# Designing a minibinder against YceK

The target, the HTH-type transcriptional regulator YceK: MNIKQQNKKQVLVPMLKALADETRLDIVRTLRDTPGELSCGDIGERMSIAKSTASYHFRTLREAGLISTRKDIRTKYVSLRRDVFDEYLPGFLDSL

The starting binder: SLSKREEDKKEILAAFEELMKEIQKEIEKAKKKGKKKKLRKAEKELKFLAKIFAPLFLGFAKN

This is the structural model for those sequences.
Amino acid sequence: MNIKQQNKKQVLVPMLKALADETRLDIVRTLRDTPGELSCGDIGERMSIAKSTASYHFRTLREAGLISTRKDIRTKYVSLRRDVFDEYLPGFLDSL
Amino acid sequence: SLSKREEDKKEILAAFEELMKEIQKEIEKAKKKGKKKKLRKAEKELKFLAKIFAPLFLGFAKN
Repeated sequence: MNIKQQNKKQVLVPMLKALADETRLDIVRTLRDTPGELSCGDIGERMSIAKSTASYHFRTLREAGLISTRKDIRTKYVSLRRDVFDEYLPGFLDSL
Repeated sequence: SLSKREEDKKEILAAFEELMKEIQKEIEKAKKKGKKKKLRKAEKELKFLAKIFAPLFLGFAKN
């Protein structure tokens, strides 16, 4: 209740900033079109970018709440927070 | 629902305007301090928002 009354703009501004990059939009498109999770390495390969570059962009997207990460042994997996897009940016994923 | 979509568009537009103002302030600060790398990054962000990214948000609102 208090968060919704106060701060939708405070949540939206970081989201828009995280999406204000061509590479990060391409990451979101890739995740949108893939069911489930992808490893960070898989996304780097699909997008032909260095793993360290991809990791930087993942951190930016994760800090904005747009993706989730989980680690399984030595592999980091990434998934799209579709619930967050549906709540705060409705229609954005379909229009991307 | 159209009424929910209209409310969401209003909030997104307000956040977009705030972000544009924030980036403009970053540009002025970077110019003052001579921070060329930060200036270039902020100018690219502004261009992307104004030219490429904003039509995605505003275009879905106009369609």

The site is largely helical. On the target, Leu12, Val13, Leu16, Leu19, Ala20, Leu25, Leu89 and Phe92 offer nonpolar surface, while Lys8, Lys9 and Lys17 offer positive charge. The binder meets it with two helices. All structures and binding effects here are computed, and none has been tested experimentally.

Each round mutates the working design, the best binder so far, and is compared with it. Mutations are always in the binder, and target residues are identified as such.

## Round 1: p.Glu18Ile, p.Leu49Val, p.Phe57Ile

What do branched nonpolar residues do at these interface positions?

Prediction: Affinity is about unchanged, and the working design stays. In helix 1, Ile18 still lies against target Lys9 and Val13 but cannot form glutamate's salt bridge to Lys9. In helix 2, Val49 only grazes target Ala20, and Ile57 loses target Leu16. The contacts do not explain why these losses are tolerated.

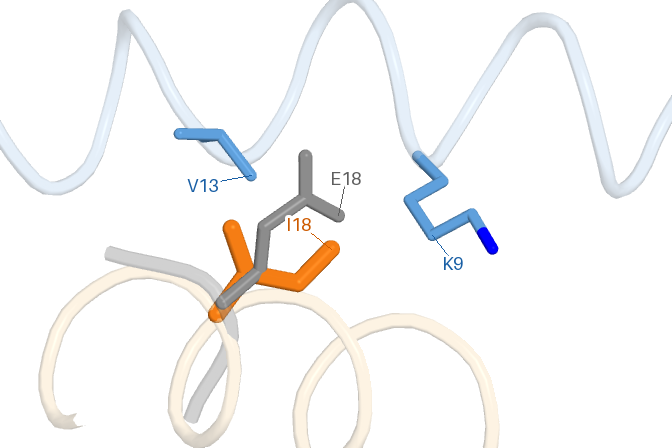
The p.Glu18Ile site with target Lys9 and Val13, showing the old side chain in gray, the new in orange and target residues in blue. Throughout, dashed lines are the polar contacts of just the one model drawn; only those that persist from model to model count as bonds in the text.

## Round 2: p.Asp8Glu, p.Glu11Trp, p.Glu18Met

What happens when these helix 1 acids are replaced?

Prediction: The set is predicted to destabilize the complex and is dropped. Trp11 spreads over target Gln5, Lys8 and Lys9, and Met18 keeps target Lys9 and Val13, but neither is charged. Glu8 is acidic yet only brushes target Lys8 and Pro90. The original salt bridges to target Lys8 and Lys9 disappear, plausibly costing more than the added surface repays.

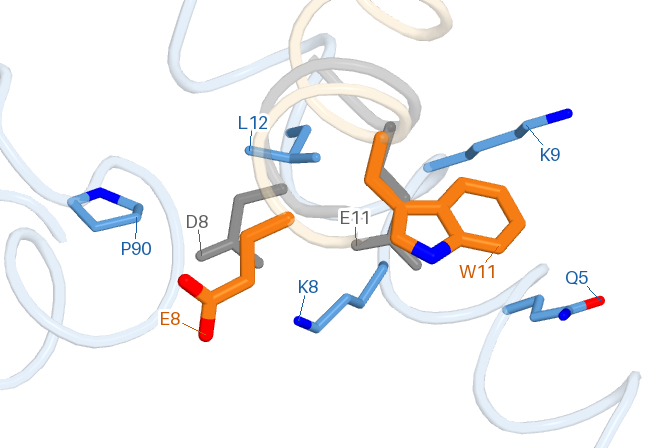
Mutations p.Glu11Trp and p.Asp8Glu with target Gln5, Lys8, Lys9, Leu12 and Pro90.

## Round 3: p.Glu18Leu, p.Leu49Phe, p.Phe57Trp

How does the binder fare with leucine in helix 1 and larger aromatics in helix 2?

Prediction: Predicted affinity is much lower, so the set is discarded. The old residues touch target Lys9 and Val13, Ala20, and Leu16, respectively. The mutant has no reliable modeled placement, so crowding by the larger rings is only a guess.

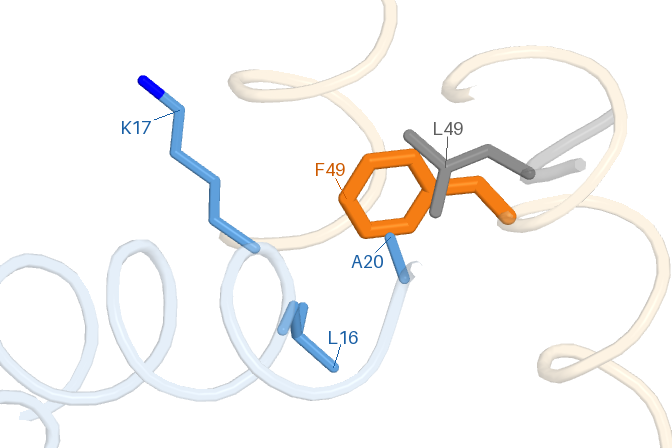
The p.Leu49Phe site with target Leu16, Lys17 and Ala20.

## Round 4: p.Glu11Trp, p.Phe48Ala, p.Leu49Lys

What follows from adding a ring to helix 1 while swapping one for alanine, beside a new lysine, in helix 2?

Prediction: Predicted affinity is lower, and nothing is kept. Phe48 covers target Ala20, Asp21, Glu22 and Leu25, a patch Ala48 does not hold. Trp11 trades the salt bridge with target Lys8 for contact with target Gln5 and Lys9. Lys49 adds a hydrogen bond to the backbone of target Ala20, apparently too little to compensate.

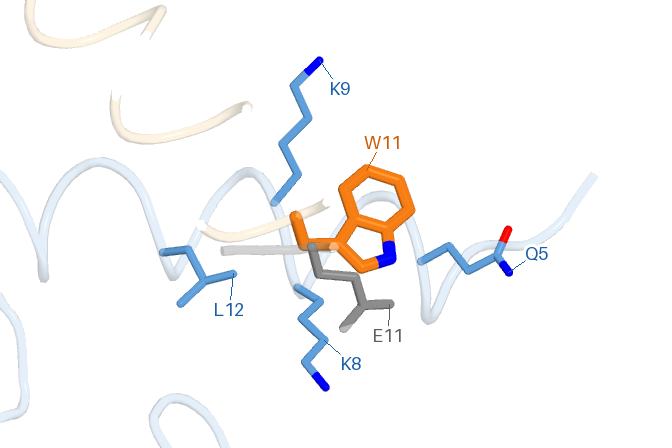
The p.Glu11Trp site with target Gln5, Lys8, Lys9 and Leu12.

## Round 5: p.Asp8Trp

What does tryptophan alone do near the start of helix 1?

Prediction: It is predicted to destabilize the complex and is set aside. Trp8 touches target Lys8, Leu12, Tyr88 and Pro90 and hydrogen-bonds to the Tyr88 backbone. However, Asp8's salt bridge to target Lys8 goes, as do those from binder Glu18 and Glu26. Together with round 2, this suggests that a well-placed charge here is worth more than extra surface.

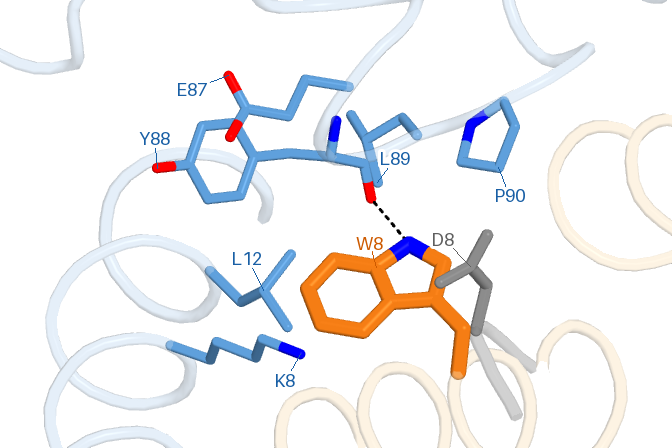
Mutation p.Asp8Trp with target Lys8, Leu12, Glu87, Tyr88, Leu89 and Pro90.

## Round 6: p.Met20Glu

What happens when a helix 1 methionine becomes an acid?

Prediction: Predicted affinity is higher, and this becomes the working design. Neither side chain has a lasting target contact, so the effect is presumably indirect. Binder Pro55 gains target Phe92 and binder Leu56 gains target Leu16, while Glu26 and Leu49 loosen from target Lys17 and Ala20. Similar gains appear in round 5, so they do not explain the improvement by themselves.

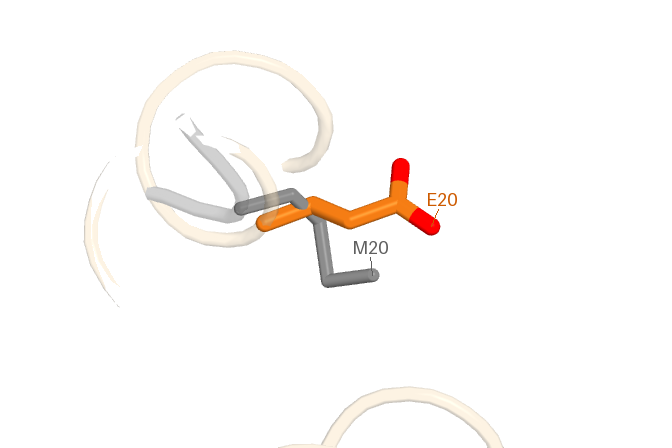
The p.Met20Glu site, with no target residue near enough to be drawn.

## Round 7: p.Ile12Trp, p.Ile52Trp, p.Phe60Gly

How do a tryptophan in each helix and a glycine in the final loop affect the fit?

Prediction: They are predicted to destabilize the complex severely and are rejected. Ile12 sits against target Leu12 and Leu89, whereas Trp12 leaves Leu12 for target Leu89, Pro90, Phe92 and the Tyr88 backbone. Trp52 loses isoleucine's hold on target Leu19, Leu25 and Phe92, and Gly60 gives up target Pro90. The binder shifts, perhaps because the rings are too bulky.

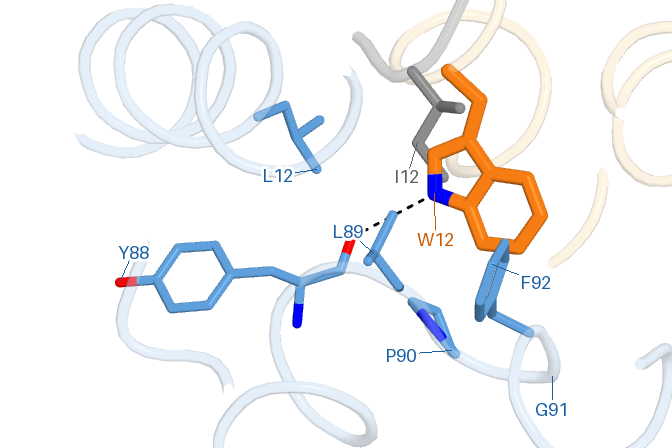
Mutation p.Ile12Trp with target Leu12, Tyr88, Leu89, Pro90, Gly91 and Phe92.

## Round 8: p.Leu19Glu, p.Lys32Arg, p.Lys51Arg

What comes of an acid in mid-helix 1 plus two lysine-to-arginine swaps?

Prediction: Predicted affinity is far lower, leaving the working design unchanged. Binder Leu19 rests against target Val13, Leu16 and Lys17, but Glu19 keeps only Lys17. Positions 32 and 51 stay clear of the target, making the lost nonpolar contact the likeliest cause.

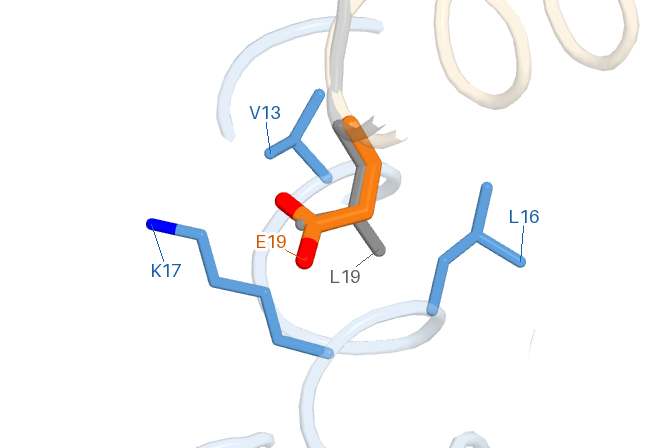
Mutation p.Leu19Glu with target Val13, Leu16 and Lys17.

## Round 9: p.Glu45Arg, p.Phe48Ile, p.Leu49Thr

How does helix 2 respond to a charge reversal and two smaller side chains?

Prediction: The combination is predicted to destabilize the complex greatly and is dropped. Ile48 preserves phenylalanine's contacts with target Ala20, Asp21 and Glu22, and Thr49 grazes target Ala20 as leucine does. Arg45 loses glutamate's faint contact with target Lys17, which may repel it, and binder Leu56 leaves target Leu16. These modest changes do not clearly explain so large a loss.

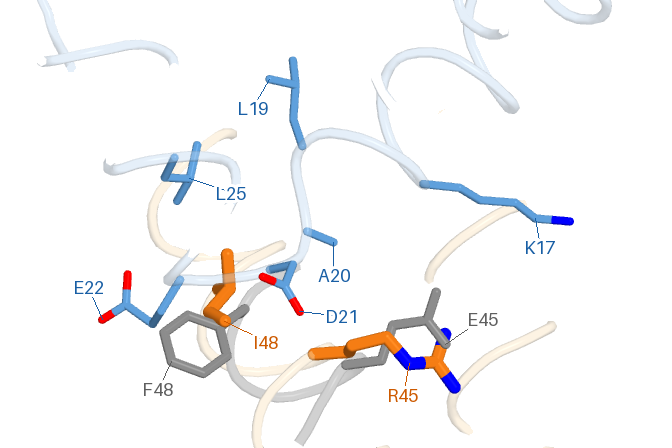
Mutations p.Phe48Ile and p.Glu45Arg with target Lys17, Leu19, Ala20, Asp21, Glu22 and Leu25.

## Round 10: p.Ile52Thr

What does a hydroxyl group do at this helix 2 position?

Prediction: Predicted affinity is lower, so isoleucine stays. Thr52 retains target Leu25 and Phe92 but exchanges packing against target Leu19 for a hydrogen bond to its backbone. Binder Pro55 and Leu56 also lose contacts, although Phe53 gains some. This greasy patch probably prefers a fuller nonpolar side chain.

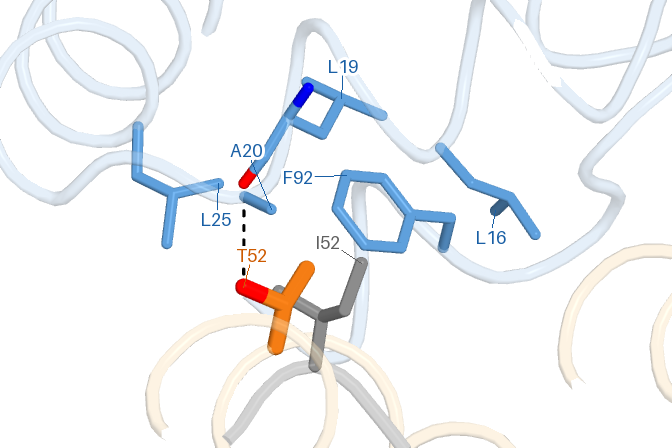
Mutation p.Ile52Thr with target Leu16, Leu19, Ala20, Leu25 and Phe92.

## Round 11: p.Leu19Glu, p.Pro55Asp, p.Phe57Met

What happens with a new acid in each helix and methionine at 57?

Prediction: These mutations are predicted to destabilize the complex and are not kept. Glu19 again loses target Val13 and Leu16. Asp55 keeps proline's contacts with target Phe92 and Ser95 and adds a backbone hydrogen bond to Ser95, but loses target Leu96. Neither residue at 57 engages the target. The penalty is milder than in round 8, for no clear reason.

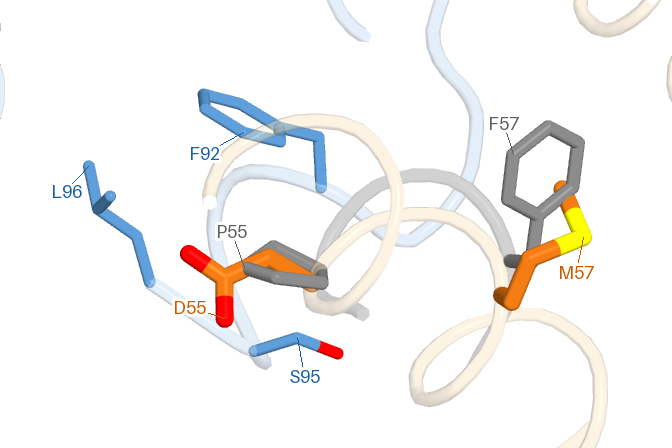
Mutations p.Pro55Asp and p.Phe57Met with target Phe92, Ser95 and Leu96.

## Round 12: p.Phe48Ile, p.Ile52Leu, p.Leu58Ala

What do nonpolar swaps in helix 2 and the following loop achieve?

Prediction: The set is predicted to stabilize the complex, and all three mutations enter the working design. Ile48 keeps target Ala20, Asp21 and Glu22, while Leu52 keeps target Leu19, Leu25 and Phe92. Ala58 sits more lightly than leucine on target Ser95.

Elsewhere, binder Leu56 reaches target Leu89, Gly59 forms a backbone-to-backbone hydrogen bond with target Pro90, and Glu26 regains its salt bridge to target Lys17. The binder may seat more snugly, but no single mutation can be credited.

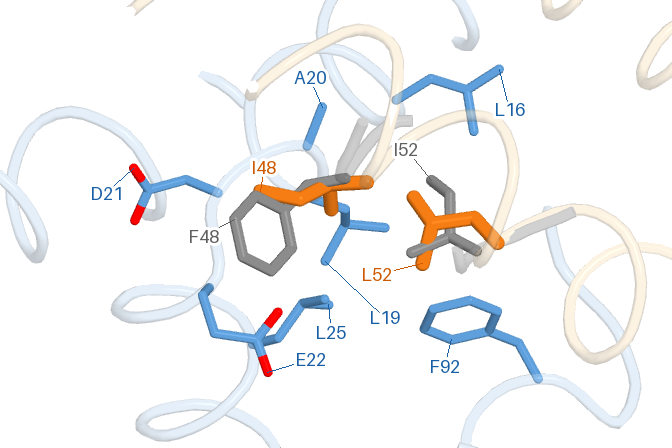
Mutations p.Ile52Leu and p.Phe48Ile with target Leu16, Leu19, Ala20, Asp21, Glu22, Leu25 and Phe92.

## Round 13: p.Ile12Val, p.Leu19Glu, p.Ile23Lys

How does helix 1 fare with a shorter residue at 12 and charges at 19 and 23?

Prediction: Predicted affinity is much lower, and the set is rejected. Val12 retains target Leu12 and Leu89, and position 23 remains uninvolved. Glu19 forms a salt bridge with target Lys17 but abandons target Leu16, while binder Glu26 loses its own bridge and the binder shifts. The new ion pair seems a poor substitute for leucine.

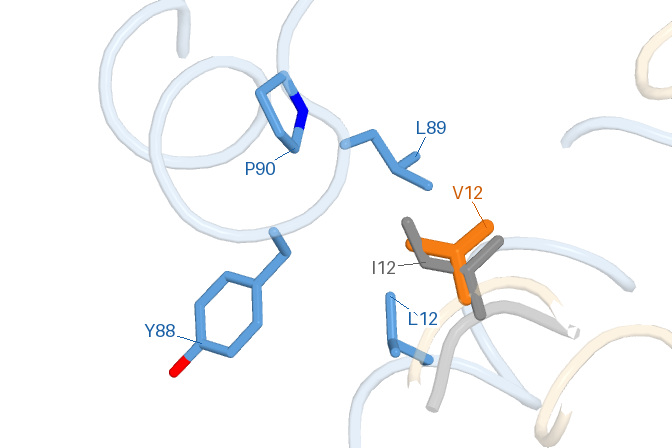
Mutation p.Ile12Val with target Leu12, Tyr88, Leu89 and Pro90.

## Round 14: p.Ile12Val, p.Leu19Glu, p.Gly59Gln

What if valine and glutamate are paired with a loop glutamine instead?

Prediction: A large destabilization is predicted, so the working design stands. Val12 loses target Leu89 and only skims target Leu12 and Tyr88, while Glu19 loses target Leu16. Gln59 touches target Gly91 but lacks the backbone bond to target Pro90, which may depend on glycine's flexibility.

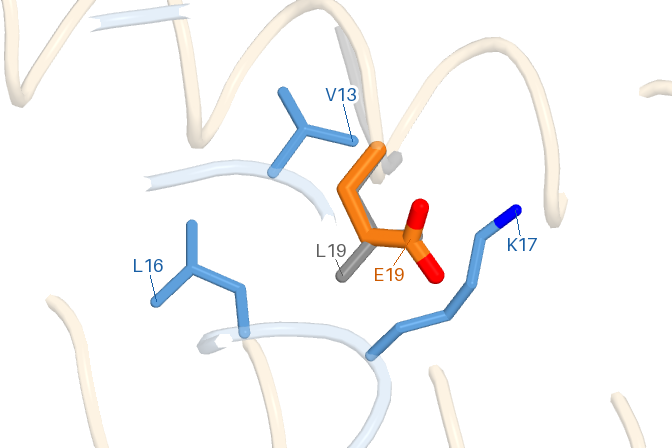
The p.Leu19Glu site with target Val13, Leu16 and Lys17.

## Round 15: p.Leu19Glu, p.Lys21Asn, p.Lys35Asp

What happens when Glu19 accompanies the removal of two lysines?

Prediction: Predicted affinity is sharply lower, and the mutations are dropped. Positions 21, in helix 1, and 35, in a loop, have no stable target contact before or after. Glu19 keeps target Lys17 but not Leu16, again making it the main suspect.

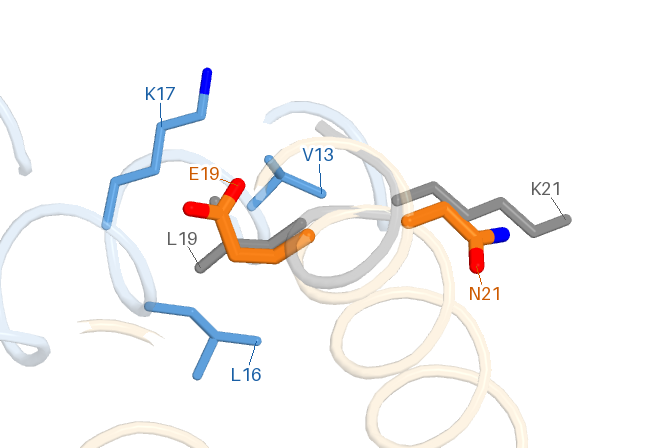
Mutations p.Leu19Glu and p.Lys21Asn with target Val13, Leu16 and Lys17.

## Round 16: p.Leu19Glu

What does this mutation do alone?

Prediction: It is predicted to destabilize the complex strongly, so leucine stays. Glu19 touches both target Leu16 and Lys17, as leucine does, but binder Glu26 loses its salt bridge and Pro55 leaves target Phe92 and Ser95. Placing a carboxylate against nonpolar surface probably costs too much in lost hydration, which fits every round containing Glu19.

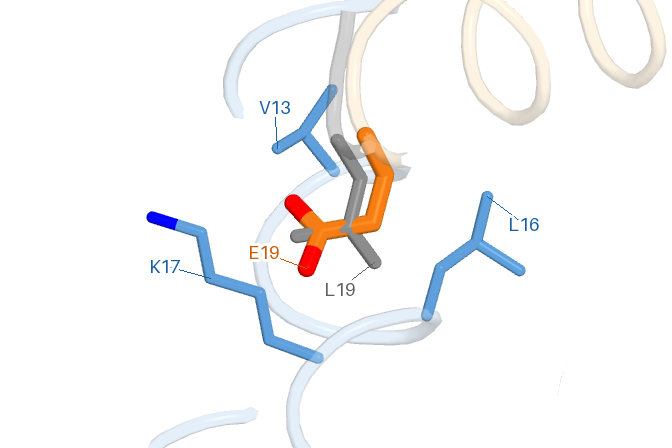
Mutation p.Leu19Glu beside target Val13, Leu16 and Lys17.

## The final design

The best binder comes from round 12 and carries p.Met20Glu, p.Phe48Ile, p.Ile52Leu and p.Leu58Ala. Its predicted affinity is far higher than the starting binder's, and its interface is modeled with confidence.

Final sequence: SLSKREEDKKEILAAFEELEKEIQKEIEKAKKKGKKKKLRKAEKELKILAKLFAPLFAGFAKN

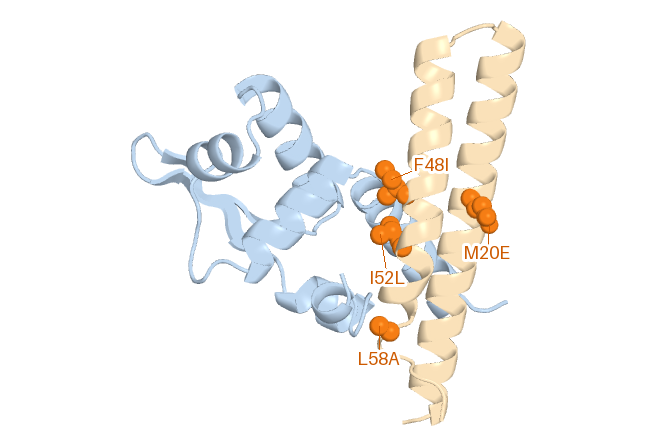
The final complex, with the target pale blue, the binder pale orange and side chains that differ from the start as orange spheres.

## What YceK wants from a binder

The predictions favor a nonpolar center of moderately sized side chains. In helix 1, binder Ile12 and Ala15 cover target Leu12, Val13 and Leu89, and binder Leu19 covers target Leu16. In helix 2, Ile48 lies over target Ala20, Asp21 and Glu22, Leu52 meets target Leu19, Leu25 and Phe92, and Pro55 and Leu56 extend the packing around target Phe92. In the loop, Gly59 and Phe60 hold target Pro90.

Around this center, they favor acids facing the target's lysines: binder Asp8 at Lys8, Glu18 at Lys9, and Glu22 and Glu26 at Lys17, although the Glu18 and Glu26 bridges can be lost without an overall penalty. Away from the interface, glutamate is preferred to methionine at binder position 20.

On their own, glutamate at binder position 19, threonine at 52 and tryptophan at 8 each lower predicted affinity. Tryptophan at 11, 12, 52 or 57 and alanine at 48 are also suspect, though tested only in combinations. The predictions favor preserving nonpolar fit and well-placed charge over adding bulk or an extra hydrogen bond.